User: A histidine sits in a loop beside the largely hydrophobic strands of my target, a DUF1934 domain-containing protein from Paenibacillus.

The target: MSQSIQVSIQIESRIDDDPVTRHNVEGDLYPKGNHYYLRYKEADPEMAGTSTLIKLETGLVRIIRQGNVRSEQTFVAGQRLKGYYDAPHGKLELEADTQQLNVQLEHGLGTVDWSYELFVMGERAGAYRLRLIVSAKA

The starting minibinder: GETLQEKYVKKIRFTKKSMKEYFEDIAKEAEEHGLAEKVAPLLEEGTEIAAKGTQNAFLYAVSIAMHILSIIENN

Modelled complex:
Amino acid sequence: MSQSIQVSIQIESRIDDDPVTRHNVEGDLYPKGNHYYLRYKEADPEMAGTSTLIKLETGLVRIIRQGNVRSEQTFVAGQRLKGYYDAPHGKLELEADTQQLNVQLEHGLGTVDWSYELFVMGERAGAYRLRLIVSAKA
Amino acid sequence: GETLQEKYVKKIRFTKKSMKEYFEDIAKEAEEHGLAEKVAPLLEEGTEIAAKGTQNAFLYAVSIAMHILSIIENN
């Protein structure tokens, strides 16, 4: 018996003043108590065999990748949190300094918005704005 | 002293144009060390991936850059 809901996830991102990029993935939504998990497979060839899990709580987004690329980034407004990016060529130390985070979900569907500054190996590497739009798969 | 990895981490700029210039600088570093042909496939891969413009593509490309610089530093 499945406990997941099939969803479509539109992922919008903006780096500094660059144009917004947008792509869609198909995945599963798992309700777990007062929190939600999104799971989908990465489509890019360099990430073949990598799955992404997004943990969604009020005030928290955590993105975990498992497979060819292993990574973890946690976002909490007002906090600079450590993470990592472990790719075939090498591992990078990451930090995300999150400015704002807004989770607007009903039954796991809706929008999640956040913004942060990324640090790679201790150096500031850019300002990001992310939005997830989660809808039921038709 | 400062390692090549430390030097080049400080040069990271988060634009598609900046990532192109970033790999061009690493290519010049490799040429100056007589290693241009050895690292050419990695340079091509890193440049191609960085052009995709997502955070994952950026981080993947940076991991390639750090690998290239390790090769240069070690011979």

How does the binder approach that site?

Advisor: Its fourth helix lies across the target's Y85, L92 and L94 and reaches that histidine, H89. All structures and binding effects here are computed, not measured. Each variant is compared with the incumbent, the best design so far.

User: I only have budget for variants that improve binding. Does F14R qualify?

Advisor: It doesn't; predicted binding is flat. In a binder loop, F14 rests against the target's I15, A125 and G126. Arginine finds no lasting partner, so that packing seems dispensable.

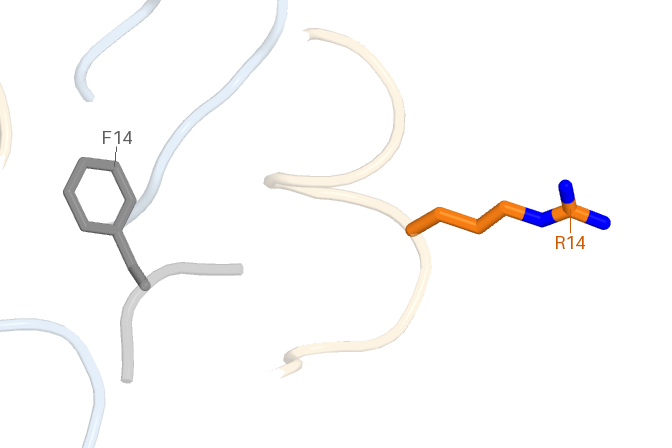
F14R, with the old binder overlaid on the new pose and no target residue near enough to draw; close-ups show old side chains gray, new ones orange and target residues blue. Dashes in these pictures mark polar contacts in a single prediction; only those that persist from model to model count as bonds in the text.

User: Would swapping the incumbent for Y60S improve binding?

Advisor: No, it's a lateral change in the predictions. On the fourth helix, tyrosine covers the target's E46, V69, A87, P88 and H89. Serine keeps only E46 but hydrogen-bonds to Y85, while binder E45 gains a bond to H89. New polar contacts may offset the lost packing.

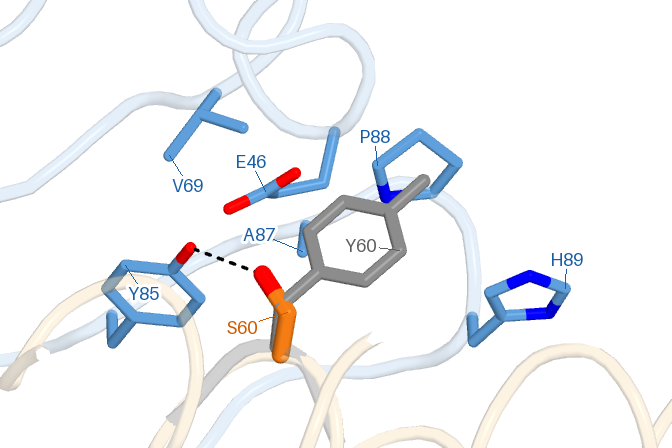
Y60S beside target E46, V69, Y85 and the A87–H89 stretch.

User: Does F14I lose affinity?

Advisor: No, modelled affinity is preserved. Isoleucine is hydrophobic like phenylalanine, yet holds none of its target contacts, again suggesting that this loop position contributes little.

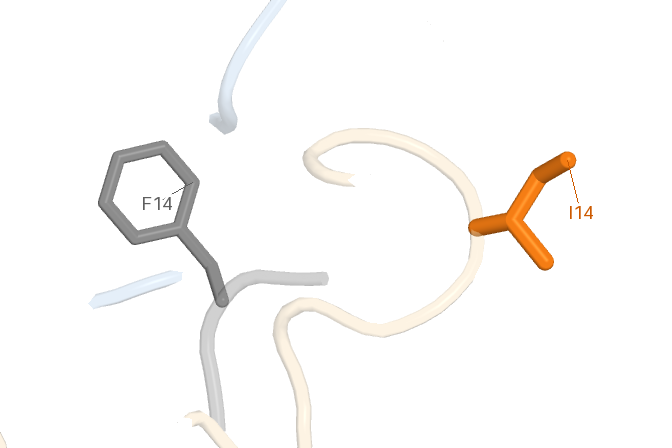
F14I, with the old binder overlaid on the new pose and no target residue within drawing range.

User: True or false: S63W changes binding very little.

Advisor: False; predicted binding deteriorates. The fourth-helix serine touches target L92, whereas tryptophan spreads over Y85 and A87 through G90. Binder N56 loses its hydrogen bonds to Y85, so the large ring may be displacing the helix.

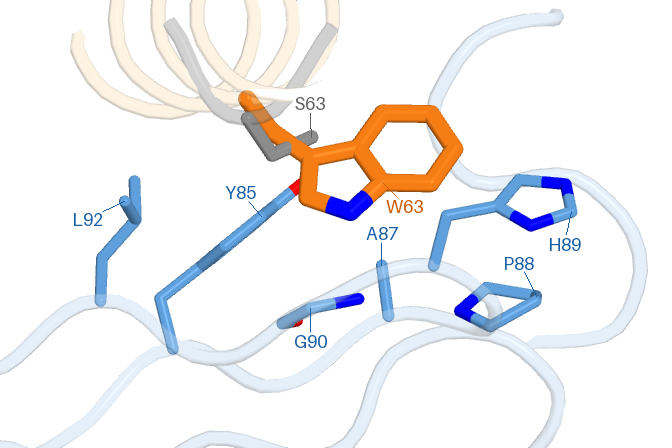
S63W with target Y85, A87 through G90, and L92.

User: Is Q55H worth a place in my budget?

Advisor: No, computed binding is level. Near the start of the fourth helix, glutamine hydrogen-bonds to target Q73 and Y116 and lies against L118 and Y128. Histidine touches and bonds to Y128 alone, while binder F14 gains a backbone bond to A125, perhaps compensating.

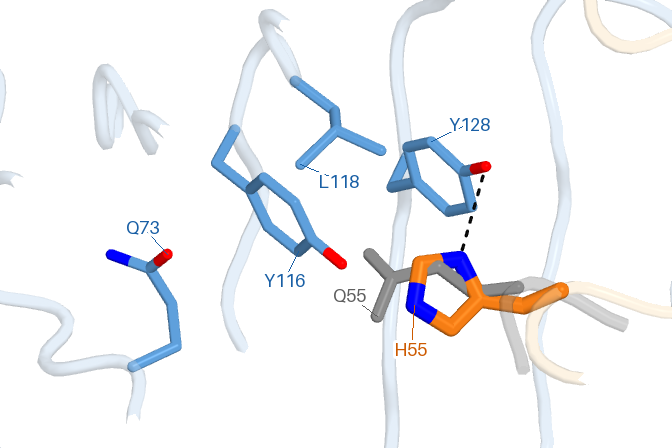
Q55H among target Q73, Y116, L118 and Y128.

User: Would moving to I64V be an improvement?

Advisor: No, the predicted move is sideways. Both side chains reach target H89 from the fourth helix, so isoleucine's extra carbon appears unnecessary.

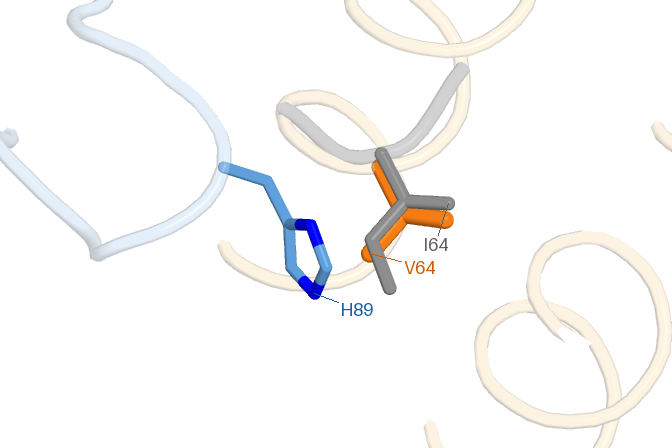
I64V next to target H89.

User: Does S63T cost affinity?

Advisor: No, it gains predicted affinity and becomes the incumbent. Threonine keeps serine's contact with target L92 and adds Y85, H89 and G90, although binder H67 slips off H89. Its added methyl probably fills a small space without crowding it.

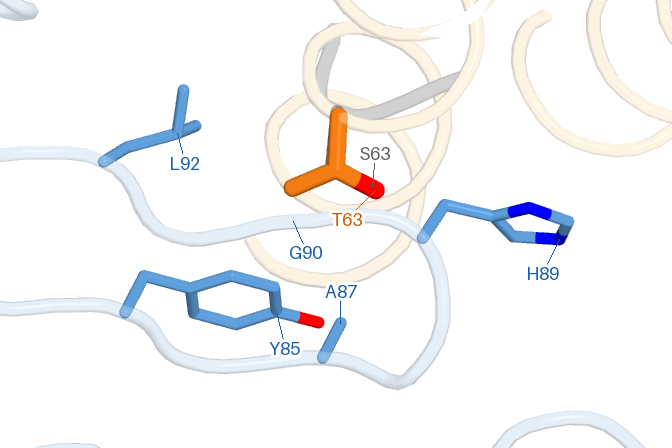
S63T amid target Y85, A87, H89, G90 and L92.

User: True or false: N56R makes little difference.

Advisor: False; modelled binding deteriorates sharply. On the fourth helix, asparagine nestles against target M47 and Y85, bonding to the latter through both side chain and backbone. Arginine keeps M47 but leaves Y85, reaching H23 and forming salt bridges with E42 and D44. Those charge pairs apparently cannot replace the close fit to Y85.

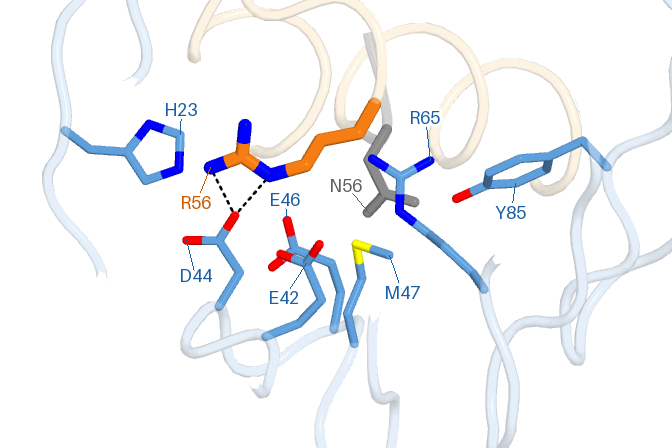
N56R with target H23, E42, D44, M47 and Y85 among its neighbors.

User: Does L59I qualify as an improvement?

Advisor: It doesn't; expected binding is flat. Leucine sits mid-interface on target Y85, L92 and L94, and isoleucine trades L92 for L118. This oily patch seems to accept either shape, though new salt bridges from binder R13 to target D16 and D18 complicate the comparison.

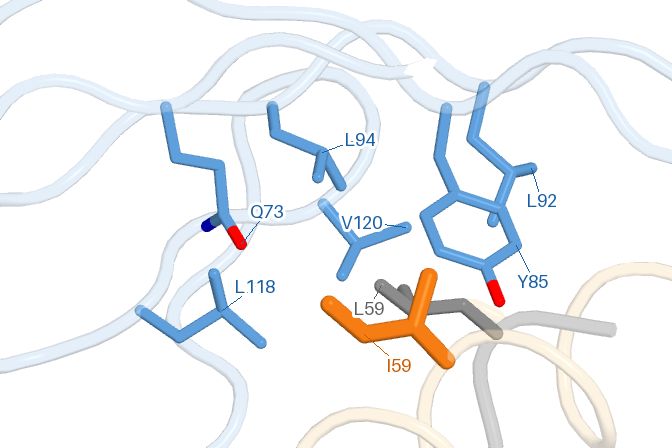
L59I facing target Y85, L92, L94 and L118.

User: Would replacing the incumbent with F14T help?

Advisor: No, they are predicted to be about equal. In the incumbent, F14 touches target I15 and Y128. Threonine keeps Y128, hydrogen-bonds to D16 and pairs its backbone with A125, apparently an even exchange of packing for polar contacts.

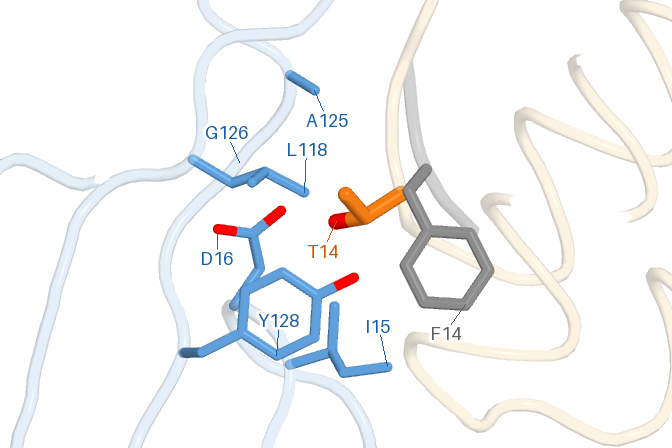
F14T near target I15, D16, A125 and Y128.

User: Does K52R give up affinity?

Advisor: No, computed affinity holds. Lysine on the third helix forms a salt bridge with target E46, and arginine bridges to D44 as well. Either positive charge suits this acidic loop, where exposure to water may limit the value of extra pairing.

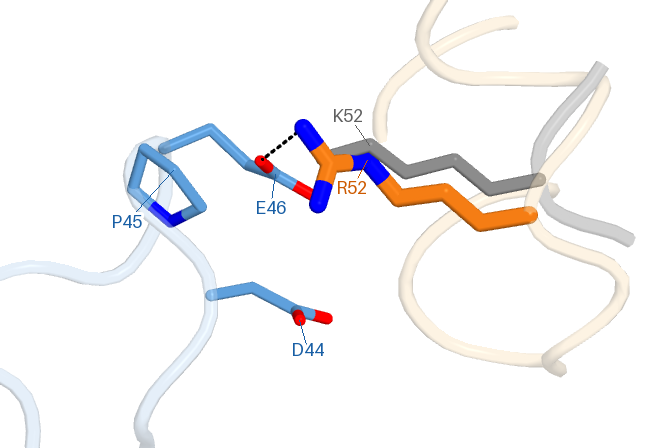
K52R beside target D44, P45 and E46.

User: True or false: F14H leaves binding much as it is.

Advisor: True, as predicted. Histidine retains phenylalanine's packing on target I15 and Y128, adding a hydrogen bond to Y128 and a backbone bond to A125. This loop position seems indifferent to quite varied chemistry.

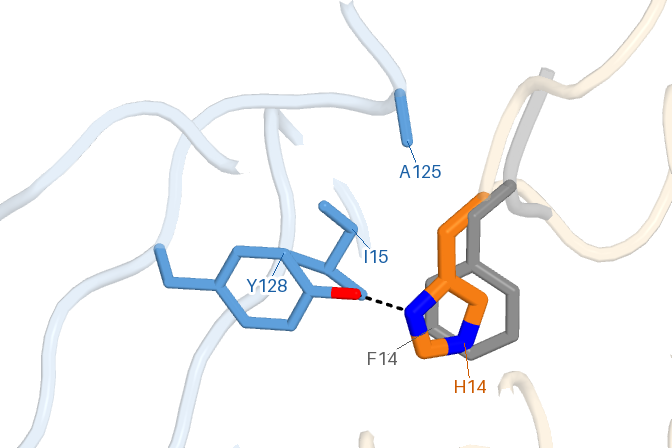
F14H with target I15, A125 and Y128.

User: Does T63M earn a share of the budget?

Advisor: It doesn't; predicted binding falls steeply. Methionine keeps threonine's contacts with target H89, G90 and L92 but exchanges Y85 for A87. Binder N56 also loses its backbone bond to Y85, and L59 leaves L92. Like tryptophan, methionine may need more room than the site offers.

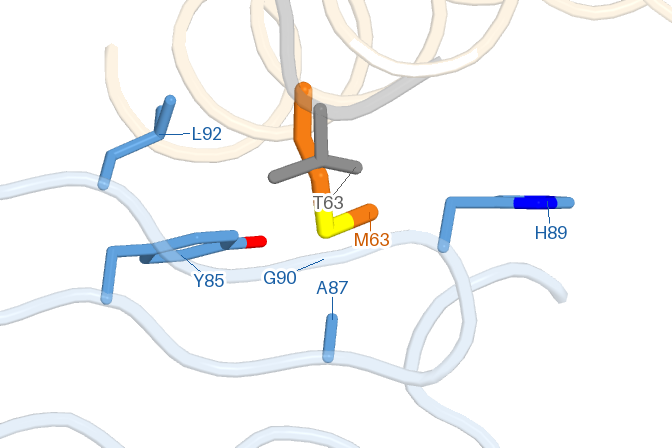
T63M against target Y85, A87, H89, G90 and L92.

User: Would swapping the incumbent for Q55E improve binding?

Advisor: Yes, a predicted improvement, and it is carried forward with S63T. Glutamate loses glutamine's bond to target Q73 but keeps the Y116 bond and the packing on L118 and Y128. A carboxylate may accept the tyrosine's hydrogen bond more strongly. Binder F14 also settles onto L118, V120 and A125 as F58 withdraws, so the cause is uncertain.

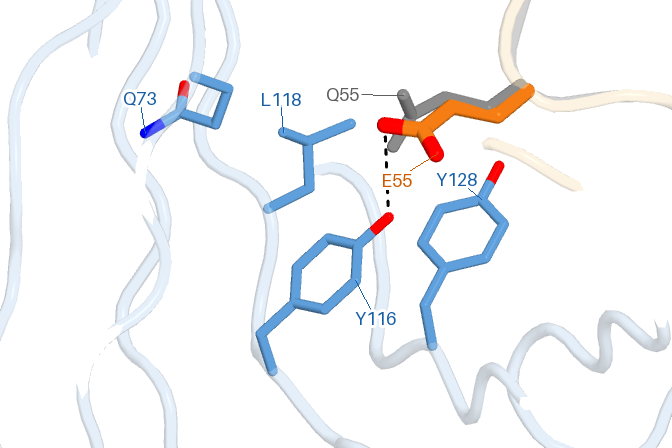
Q55E alongside target Q73, Y116, L118 and Y128.

User: With E55 in place, does T63M lose affinity?

Advisor: Yes, much of the modelled affinity is lost. Threonine now touches target Y85, A87, H89, G90 and L92, and methionine again drops Y85. The repeat suggests a poor local fit with either residue at binder position 55.

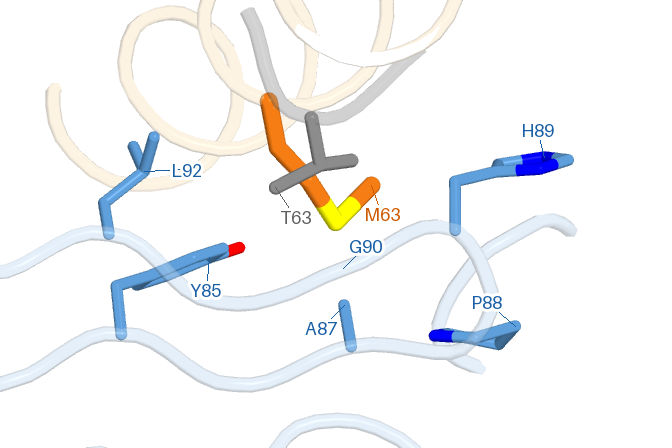
T63M in the E55 background, near target Y85, A87 through G90, and L92.

User: True or false: K10R hardly alters binding.

Advisor: False; computed binding deteriorates. Lysine on the first helix only grazes target E123, while arginine rests against it, as does binder V9. These contacts don't explain the decline.

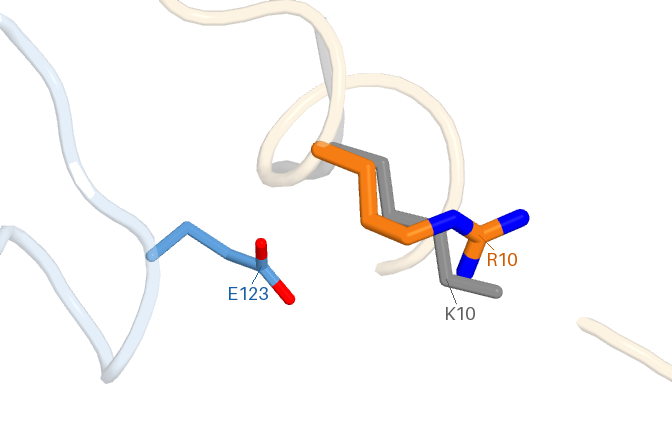
K10R next to target E123.

User: On my budget, does A57G qualify?

Advisor: It doesn't; predicted binding is flat. Neither residue makes a stable target contact from this fourth-helix position. Glycine tends to destabilize helices, but no penalty is apparent here.

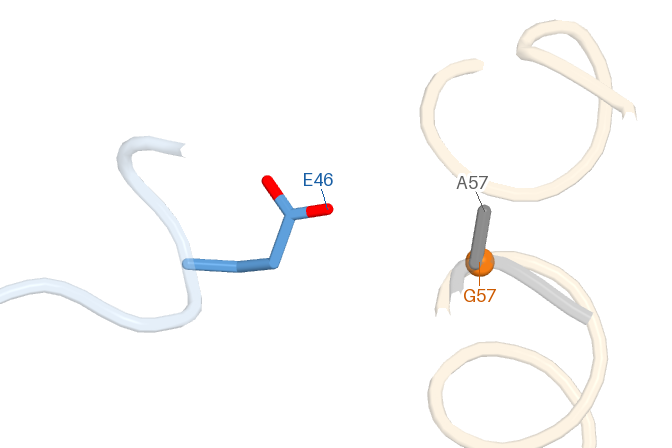
A57G with target E46 nearby.

User: Which design comes out best, and what does this target want?

Advisor: S63T/Q55E, which is predicted to bind far better than the start, with a confidently modelled interface.

Its sequence: GETLQEKYVKKIRFTKKSMKEYFEDIAKEAEEHGLAEKVAPLLEEGTEIAAKGTENAFLYAVTIAMHILSIIENN

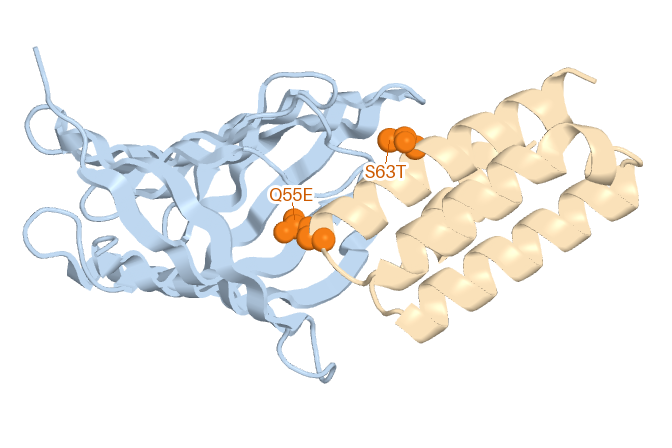
The final complex, with the target pale blue, the binder pale orange and the side chains changed from the start as orange spheres.

The predictions favor a fourth helix fitted closely around target Y85. On the binder, that means a compact threonine at 63 beside the H89 loop, asparagine at 56 bonding to Y85, and glutamate at 55 bonding to Y116. Leucine or isoleucine at 59 covers the hydrophobic strands, and either lysine or arginine at 52 meets the acidic loop. Positions 14, 57, 60 and 64 tolerate the substitutions tried, without gain.

The predictions argue against tryptophan or methionine at 63 and arginine at 56 or 10. Added contacts alone are a poor guide, especially when they come at the expense of the fit to Y85.